Nanobody design against a Fulvivirgaceae TlpA family protein disulfide reductase

Target sequence: MIKKITFIAGIFFAMFFDVNAQESVEIIKFDRLESLINDKEGKVKIINFWATWCGPCVKELPHFEAAREEFSGKVSVNLISLDFADQLSKVNRFVQKKALKSDIYLLDEIDYNSWIDKVDKSWTGAIPATLIINEKTGERKFVESELEEKELYSLIQDFLSKS

Starting nanobody (VHH) sequence: EVQLVESGGGLVQPGGSLRLSCAASGFTFKYYLESWVRQAPGKGLEWVSYINSEDGETNYADSVKGRFTISRDNSKNTLYLQMNSLRAEDTASYYCARIGYSPGGTTVWGQGTLVTVSS

The site on the target included an exposed patch at W53, C54, G55 and P56, a stretch from F84 to K90, a segment from I110 to N113, and loops at T124–P128 and E144–E146. In the starting model, binder L33, Y50 and I99 gathered around target W53, framework side chains covered target F84 and I110, and CDR3 ran along the T124–P128 loop.

Numbering is sequential along each chain and follows no antibody scheme. All mutations were in the binder, and each round was made from and compared with the template, meaning the best design up to that point. The structures and outcomes here are computed predictions, and none was tested at the bench.

Round 1. The E54Y variant versus the starting template: the variant was predicted to bind tighter. Binder E54, in CDR2, had only grazed target G55, and the tyrosine made no steady contact. The gains appeared in CDR3, where S102 now packed against target P128 and hydrogen-bonded to the backbone of target S145. Any benefit of the mutation therefore seems to have been indirect. E54Y was carried forward.

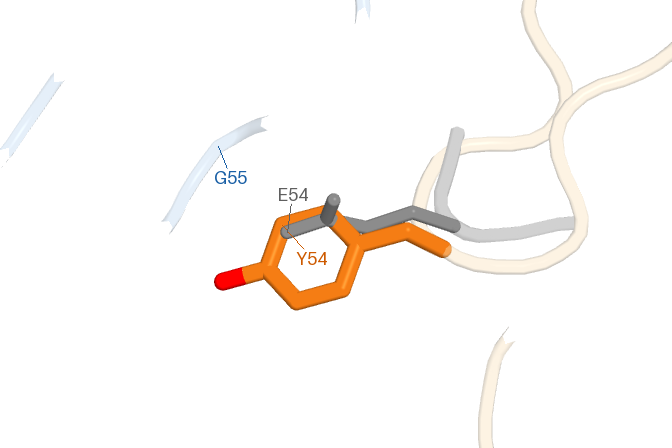
E54Y near target G55, with the old side chain in gray, the new one in orange and target residues in blue. Dashes in these pictures mark polar contacts in a single prediction; the text follows the consensus of the predictions, so the two can differ.

Round 2. G100H, Y101F and T106Y were checked together in silico and looked like a major downgrade in predicted binding. In CDR3, G100 had formed a main-chain hydrogen bond with target I127, whereas histidine only brushed target A126. F101 still covered target W53, C54 and P56 but lacked the tyrosine's hydrogen bond to the W53 backbone. Position 106 was marginal to target T124 before and after. Binder S102 also lost its hold on target A126 and P128. Crowding at 100 and the missing hydroxyl at 101 were both plausible causes, and the template was kept.

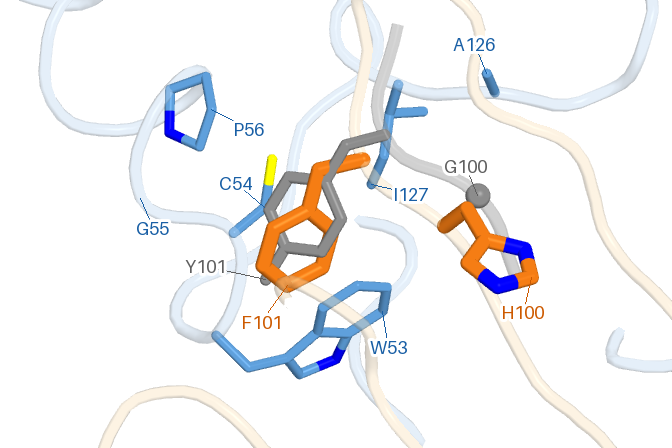
Y101F and G100H with target W53, C54, P56, A126 and I127.

Round 3. When Y101H was introduced alone, the modelled complex was far weaker. Histidine stayed against target C54 and P56 but neither packed on target W53 nor bonded to its backbone. Binder L33, V37 and S102 also came away from target F84, I110 and A126, respectively. The smaller, more polar ring probably could not span the patch as tyrosine did, loosening the wider interface. Y101 was retained.

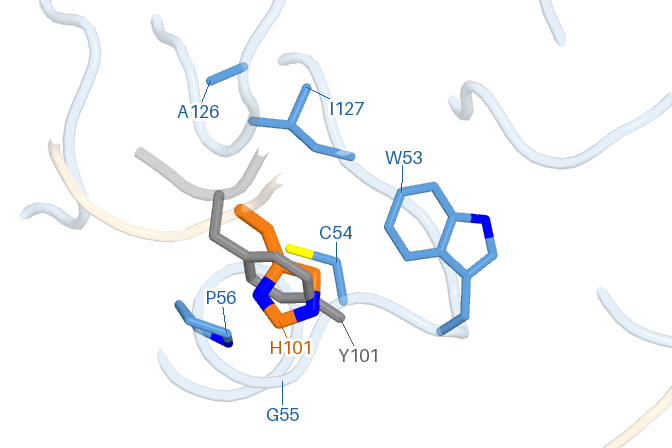
Y101H beside the target's W53–P56 patch, A126 and I127.

Round 4. L33T versus the template: the variant was predicted to bind far more weakly. The CDR1 leucine had packed against target W53 and F84, and with threonine no reliable bound arrangement emerged. A short, partly polar side chain is likely a poor partner for these aromatic rings, although the new contacts could not be examined. L33 stayed.

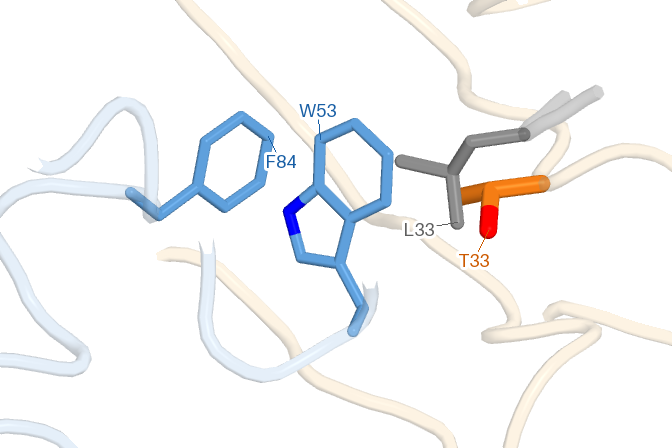
L33T with target W53 and F84.

Round 5. Checked in silico, K30A with Y31P looked like an upgrade in predicted binding. Neither CDR1 position touched the target steadily before or after, so the contacts did not explain the gain. Proline may have stiffened the loop, or removing the lysine's charge may have helped, but the pair was never separated. Both mutations entered the template.

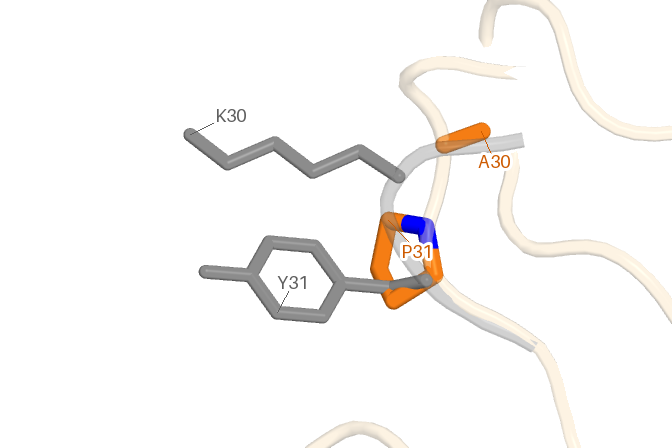
K30A and Y31P, with no target residue close enough to draw.

Round 6. With L33F and Y101I introduced, the complex was predicted to be much weaker. F33 kept the leucine's packing on target W53 and F84, and nearby binder S35 gained contact with F84. I101 held target C54 and P56 but lost the packing and hydrogen bond at W53. Binder S102 and P103 let go of target S145, and S102 no longer packed on target P128. The pattern at 101 resembled round 3, though L33F could also have contributed. Neither was adopted.

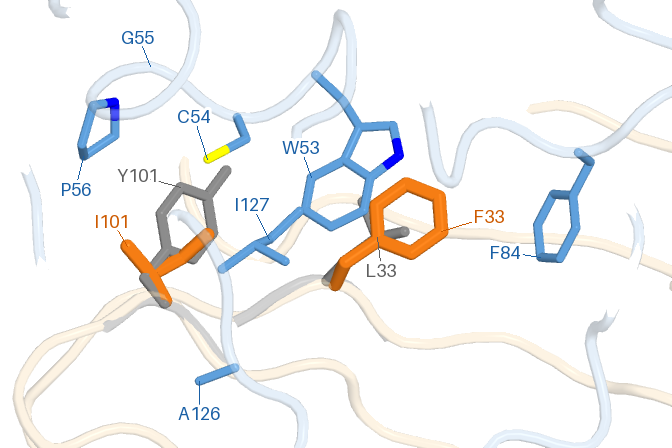
Y101I and L33F with target W53, C54, P56 and F84.

Round 7. The T106Q variant versus the template: the two were predicted to bind about equally. In this template, CDR3 T106 hydrogen-bonded to the backbone of target T124, while glutamine only skimmed target T124 and A126. Binder W109 gained packing on target I110, and P103 lost its contact with target S145. The bond from T106 thus appeared dispensable, but the template was left as it was.

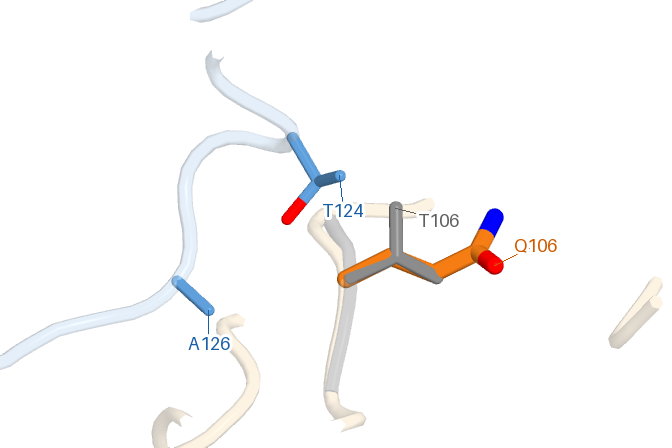
T106Q near target T124 and A126.

Round 8. An in silico check of P103V pointed to a large downgrade in predicted binding. The CDR3 proline had rested on target S145, which valine hardly reached. Binder Y101 lost its hydrogen bond to target W53, and S102 lost its packing on target A126 and its bond to the target P128 backbone. Since the S145 contact had vanished harmlessly in round 7, proline probably mattered more for restraining the backbone and positioning its neighbors. P103 was kept.

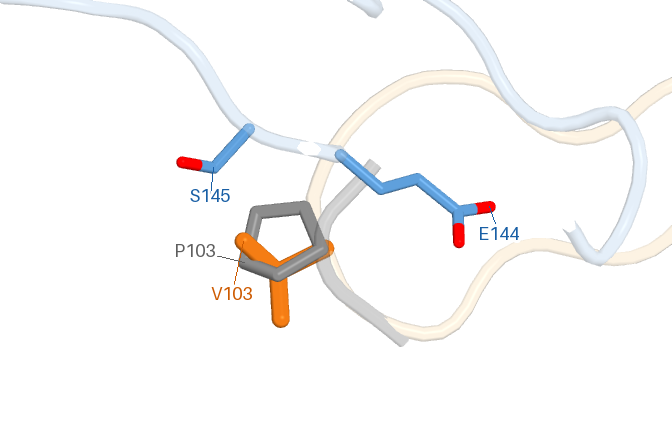
P103V beside target E144 and S145.

Round 9. When F29D was introduced, the predicted strength of the complex was essentially no different. This CDR1 position had no steady target contact as either phenylalanine or aspartate, consistent with its tolerating so large a change in chemistry. The template did not change.

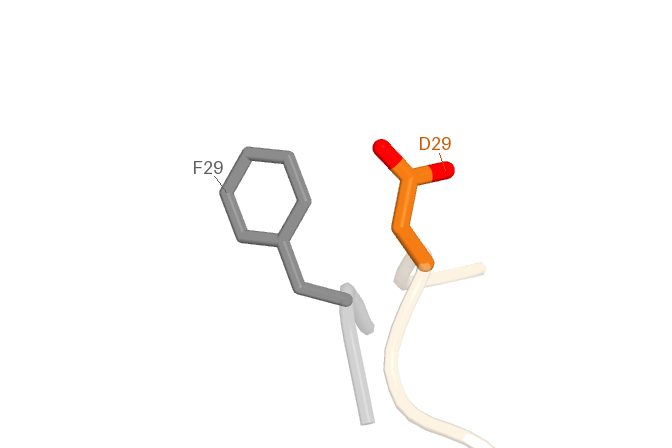
F29D, with the old binder laid onto the new pose and no target residue close enough to draw.

Round 10. G100R, S102P and P103R together versus the template: the variant was predicted to bind much more weakly. R100 lost the glycine's main-chain bond to target I127. S102 had nestled among target A126, I127, P128 and E144, hydrogen-bonding to the backbones of I127, P128 and S145, whereas P102 only packed on target P56. Proline has neither a hydroxyl nor a backbone NH to supply such bonds. R103 left target S145 and grazed A126. Binder I99 lost target W53, and T107 traded its bonds to target T124 and G125 for one to N113. CDR3 appeared to have shifted, and a new bond between binder D62 and target D86 did not compensate. The set was discarded.

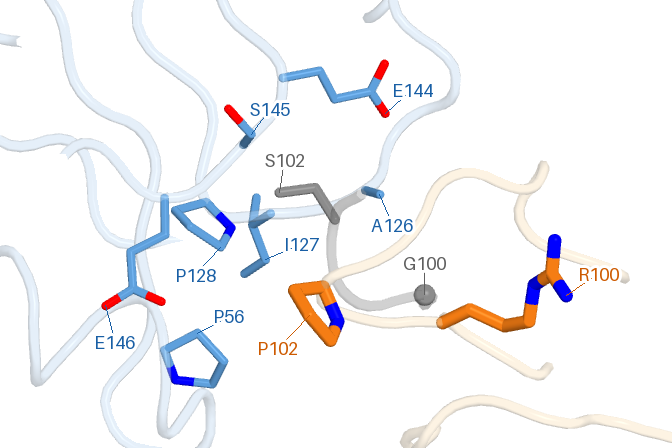
S102P and G100R with target P56, A126–P128 and E144–E146.

Round 11. N59Q, S102L and G105E, checked in silico, looked like a steep downgrade in predicted binding. Q59 in CDR2 still packed on target Q87, and E105 in CDR3 preserved the backbone bond to target T124. L102, however, lost the serine's whole network and merely brushed target A126, while binder T107 lost its bond to target G125. A bulky, nonpolar residue in a snug polar niche was the likeliest cause, though it was not isolated. None was carried forward.

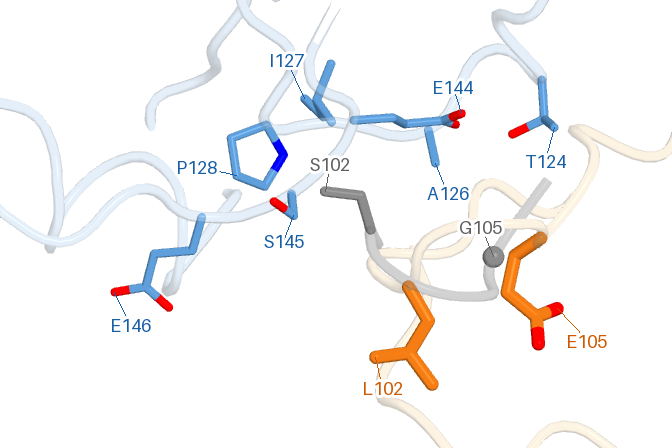
S102L and G105E with target T124, A126–P128 and E144–E146.

Round 12. When F29D, E34D and Y54D were introduced, the modelled complex was tighter. None of these CDR1 and CDR2 positions had steady target contact before or after, leaving the gain unexplained by contacts. F29D alone had been neutral, so the other mutations or the combination presumably mattered, perhaps through loop shape or charge. Evidently position 54 did not need an aromatic ring. All three joined the template.

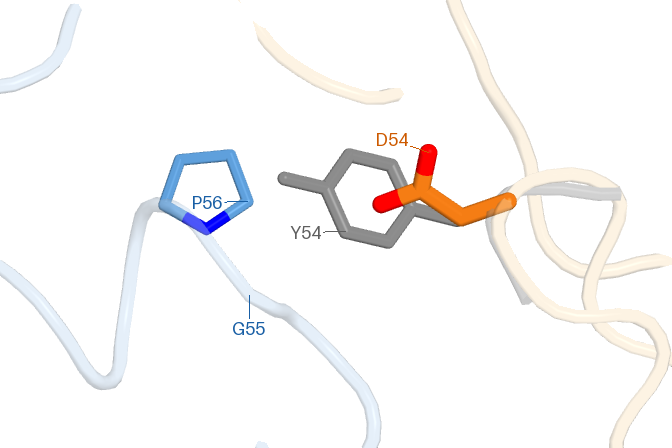
Y54D near target G55 and P56.

Round 13. The E57D, S102G and T106E variant versus the template: the variant was predicted to bind more weakly. E57 in CDR2 had formed a salt bridge with target K90, which the shorter aspartate scarcely reached. G102 kept the main-chain bond to target I127 but none of the serine's other contacts. Position 106 was marginal to target T124 and A126 either way. Binder Y101 gained packing on target I127 but lost its bond to target W53. The losses at 57 and 102 could each have contributed, and the template stood.

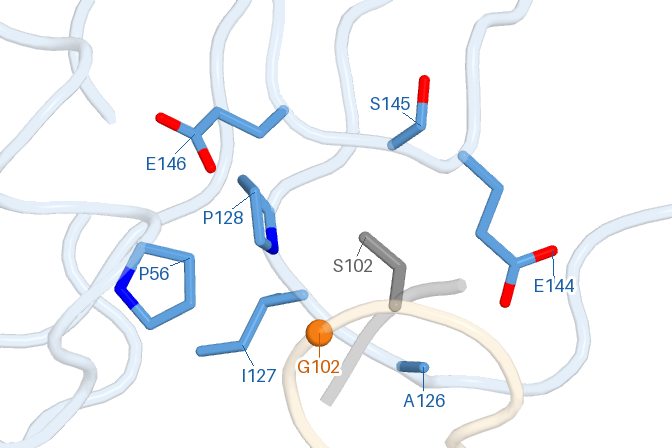
S102G with target P56, A126–P128 and E144–E146.

Round 14. N59L, I99Q and S102T were checked in silico and came out as a severe downgrade in predicted binding. No trustworthy pose was obtained, so only the old contacts offered clues. N59 had been peripheral to target Q87 and K90, S102 had held its network, and CDR3 I99 had packed against target W53, Y112 and I127. A polar amide may have suited that hydrophobic spot poorly, but the mutations could not be disentangled. All were dropped.

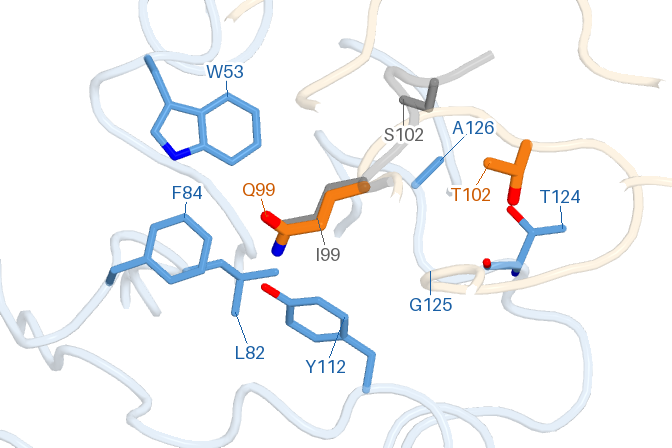
S102T and I99Q laid onto the earlier design's pose, with target W53, F84, Y112 and T124–A126.

Round 15. With Y50F introduced, the complex was predicted to be about as tight as before. The CDR2 tyrosine had packed on target W53 and F84 and hydrogen-bonded to target K90, while phenylalanine kept only the F84 contact. The hydroxyl seemed to add little, perhaps because binder E57 also paired with K90. The template retained Y50.

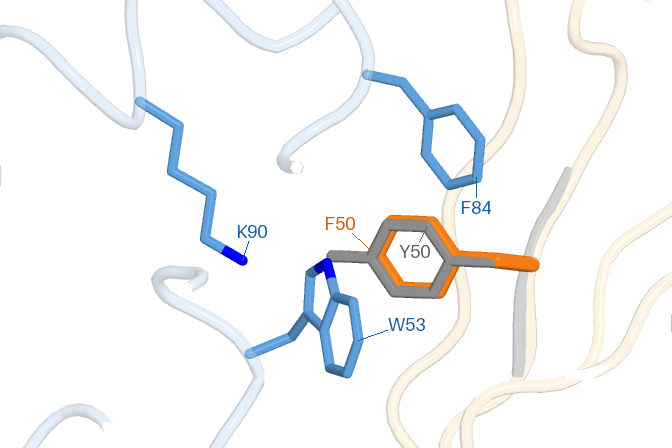
Y50F with target W53, F84 and K90.

Round 16. E57Q with S102T versus the template: the variant was predicted to bind far more weakly. Neutral Q57 could not form the salt bridge and barely reached target K90. T102 kept much of the serine's network and added packing on target I127, but lost the packing on target P128 and the bond to target S145. The lost charge, the extra methyl group or both may have been responsible. Neither mutation was kept.

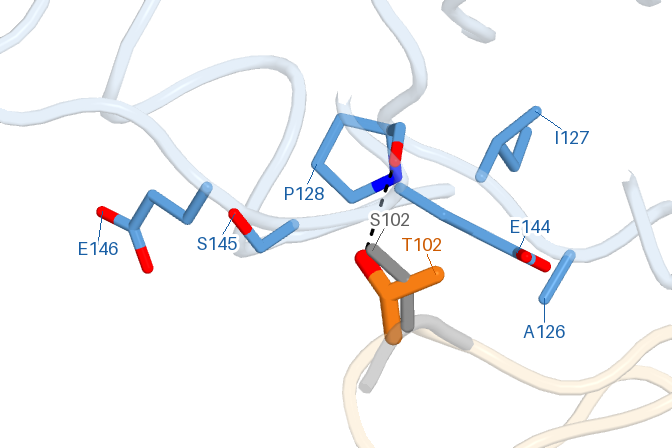
S102T with target A126–P128 and E144–E146.

Round 17. Checked in silico, L33I with S102T looked like a heavy downgrade in predicted binding. I33 still packed on target W53 and F84. T102 retained target A126, E144 and the I127 bond but lost its hold on P128 and S145, and binder T107 lost its main-chain bond to target T124. Every variant containing S102T had fared badly, suggesting that the niche disfavored a branched side chain, although S102T was never tried alone. The template was unchanged.

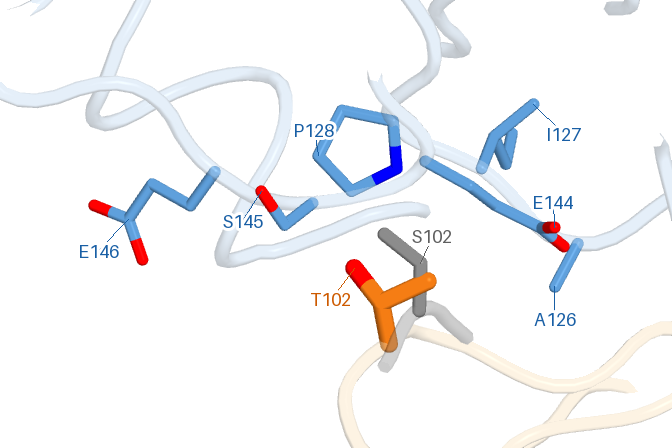
S102T amid target A126, I127, P128, E144, S145 and E146.

Round 18. When T107D was introduced, the modelled complex was far weaker. This CDR3 threonine had packed on target Y112 and G125 and hydrogen-bonded to the backbones of target T124 and G125. The aspartate variant had no dependable pose. A carboxylate lacks threonine's methyl group and donor hydroxyl, and it would probably be costly to bury there. T107 stayed.

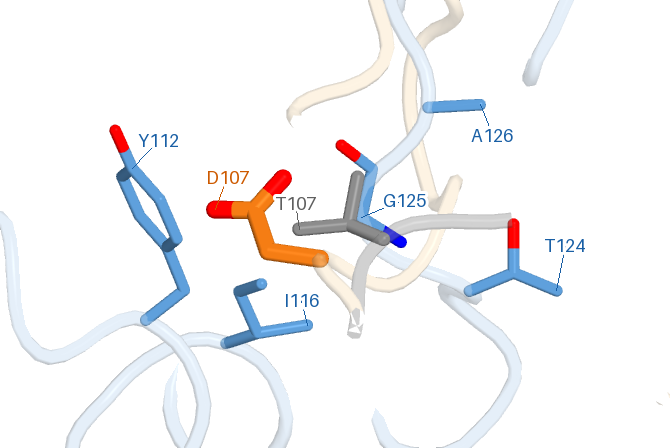
T107D laid onto the earlier design's pose, with target Y112, I116 and T124–A126.

The best design overall came from round 12 and differed from the start by F29D, K30A, Y31P, E34D and E54D, the last by way of tyrosine. It had a confidently modelled interface and was predicted to bind far better than the starting nanobody.

Final sequence: EVQLVESGGGLVQPGGSLRLSCAASGFTDAPYLDSWVRQAPGKGLEWVSYINSDDGETNYADSVKGRFTISRDNSKNTLYLQMNSLRAEDTASYYCARIGYSPGGTTVWGQGTLVTVSS

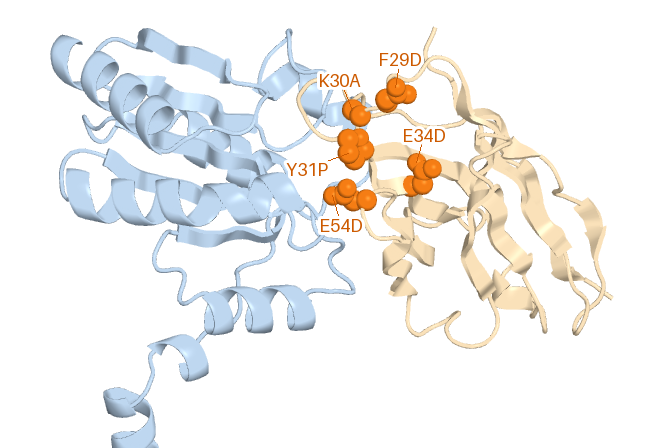
The whole final complex, with the target in pale blue, the binder in pale orange and side chains that differ from the start as orange spheres.

For this target, the predictions favored a hydrophobic surround for target W53 and F84, with binder L33 and I99, an aromatic ring at 50, and a tyrosine at 101 reaching the W53 backbone. Along the target's T124–P128 loop, they favored a close-fitting CDR3, with glycine at 100, a small hydroxyl-bearing serine at 102, proline at 103 and threonine at 107. Single mutations supported the choices at 33, 101, 103 and 107, while those at 99, 100 and 102 rested on combined changes, as did the preference for a long acidic residue at 57 facing target K90. Framework V37, L45, W47 and W109 supplied further packing around target F84 and I110 but were never varied.

The predictions argued against a short polar residue at 33, bulk at 100 or 102, replacing Y101 or P103, and a negative charge at 107. Glutamine at 106 and phenylalanine at 50 were tolerated. Every predicted gain came from CDR1 and CDR2 positions without steady target contact, so the favored approach was to preserve the contacting core and vary the residues around it.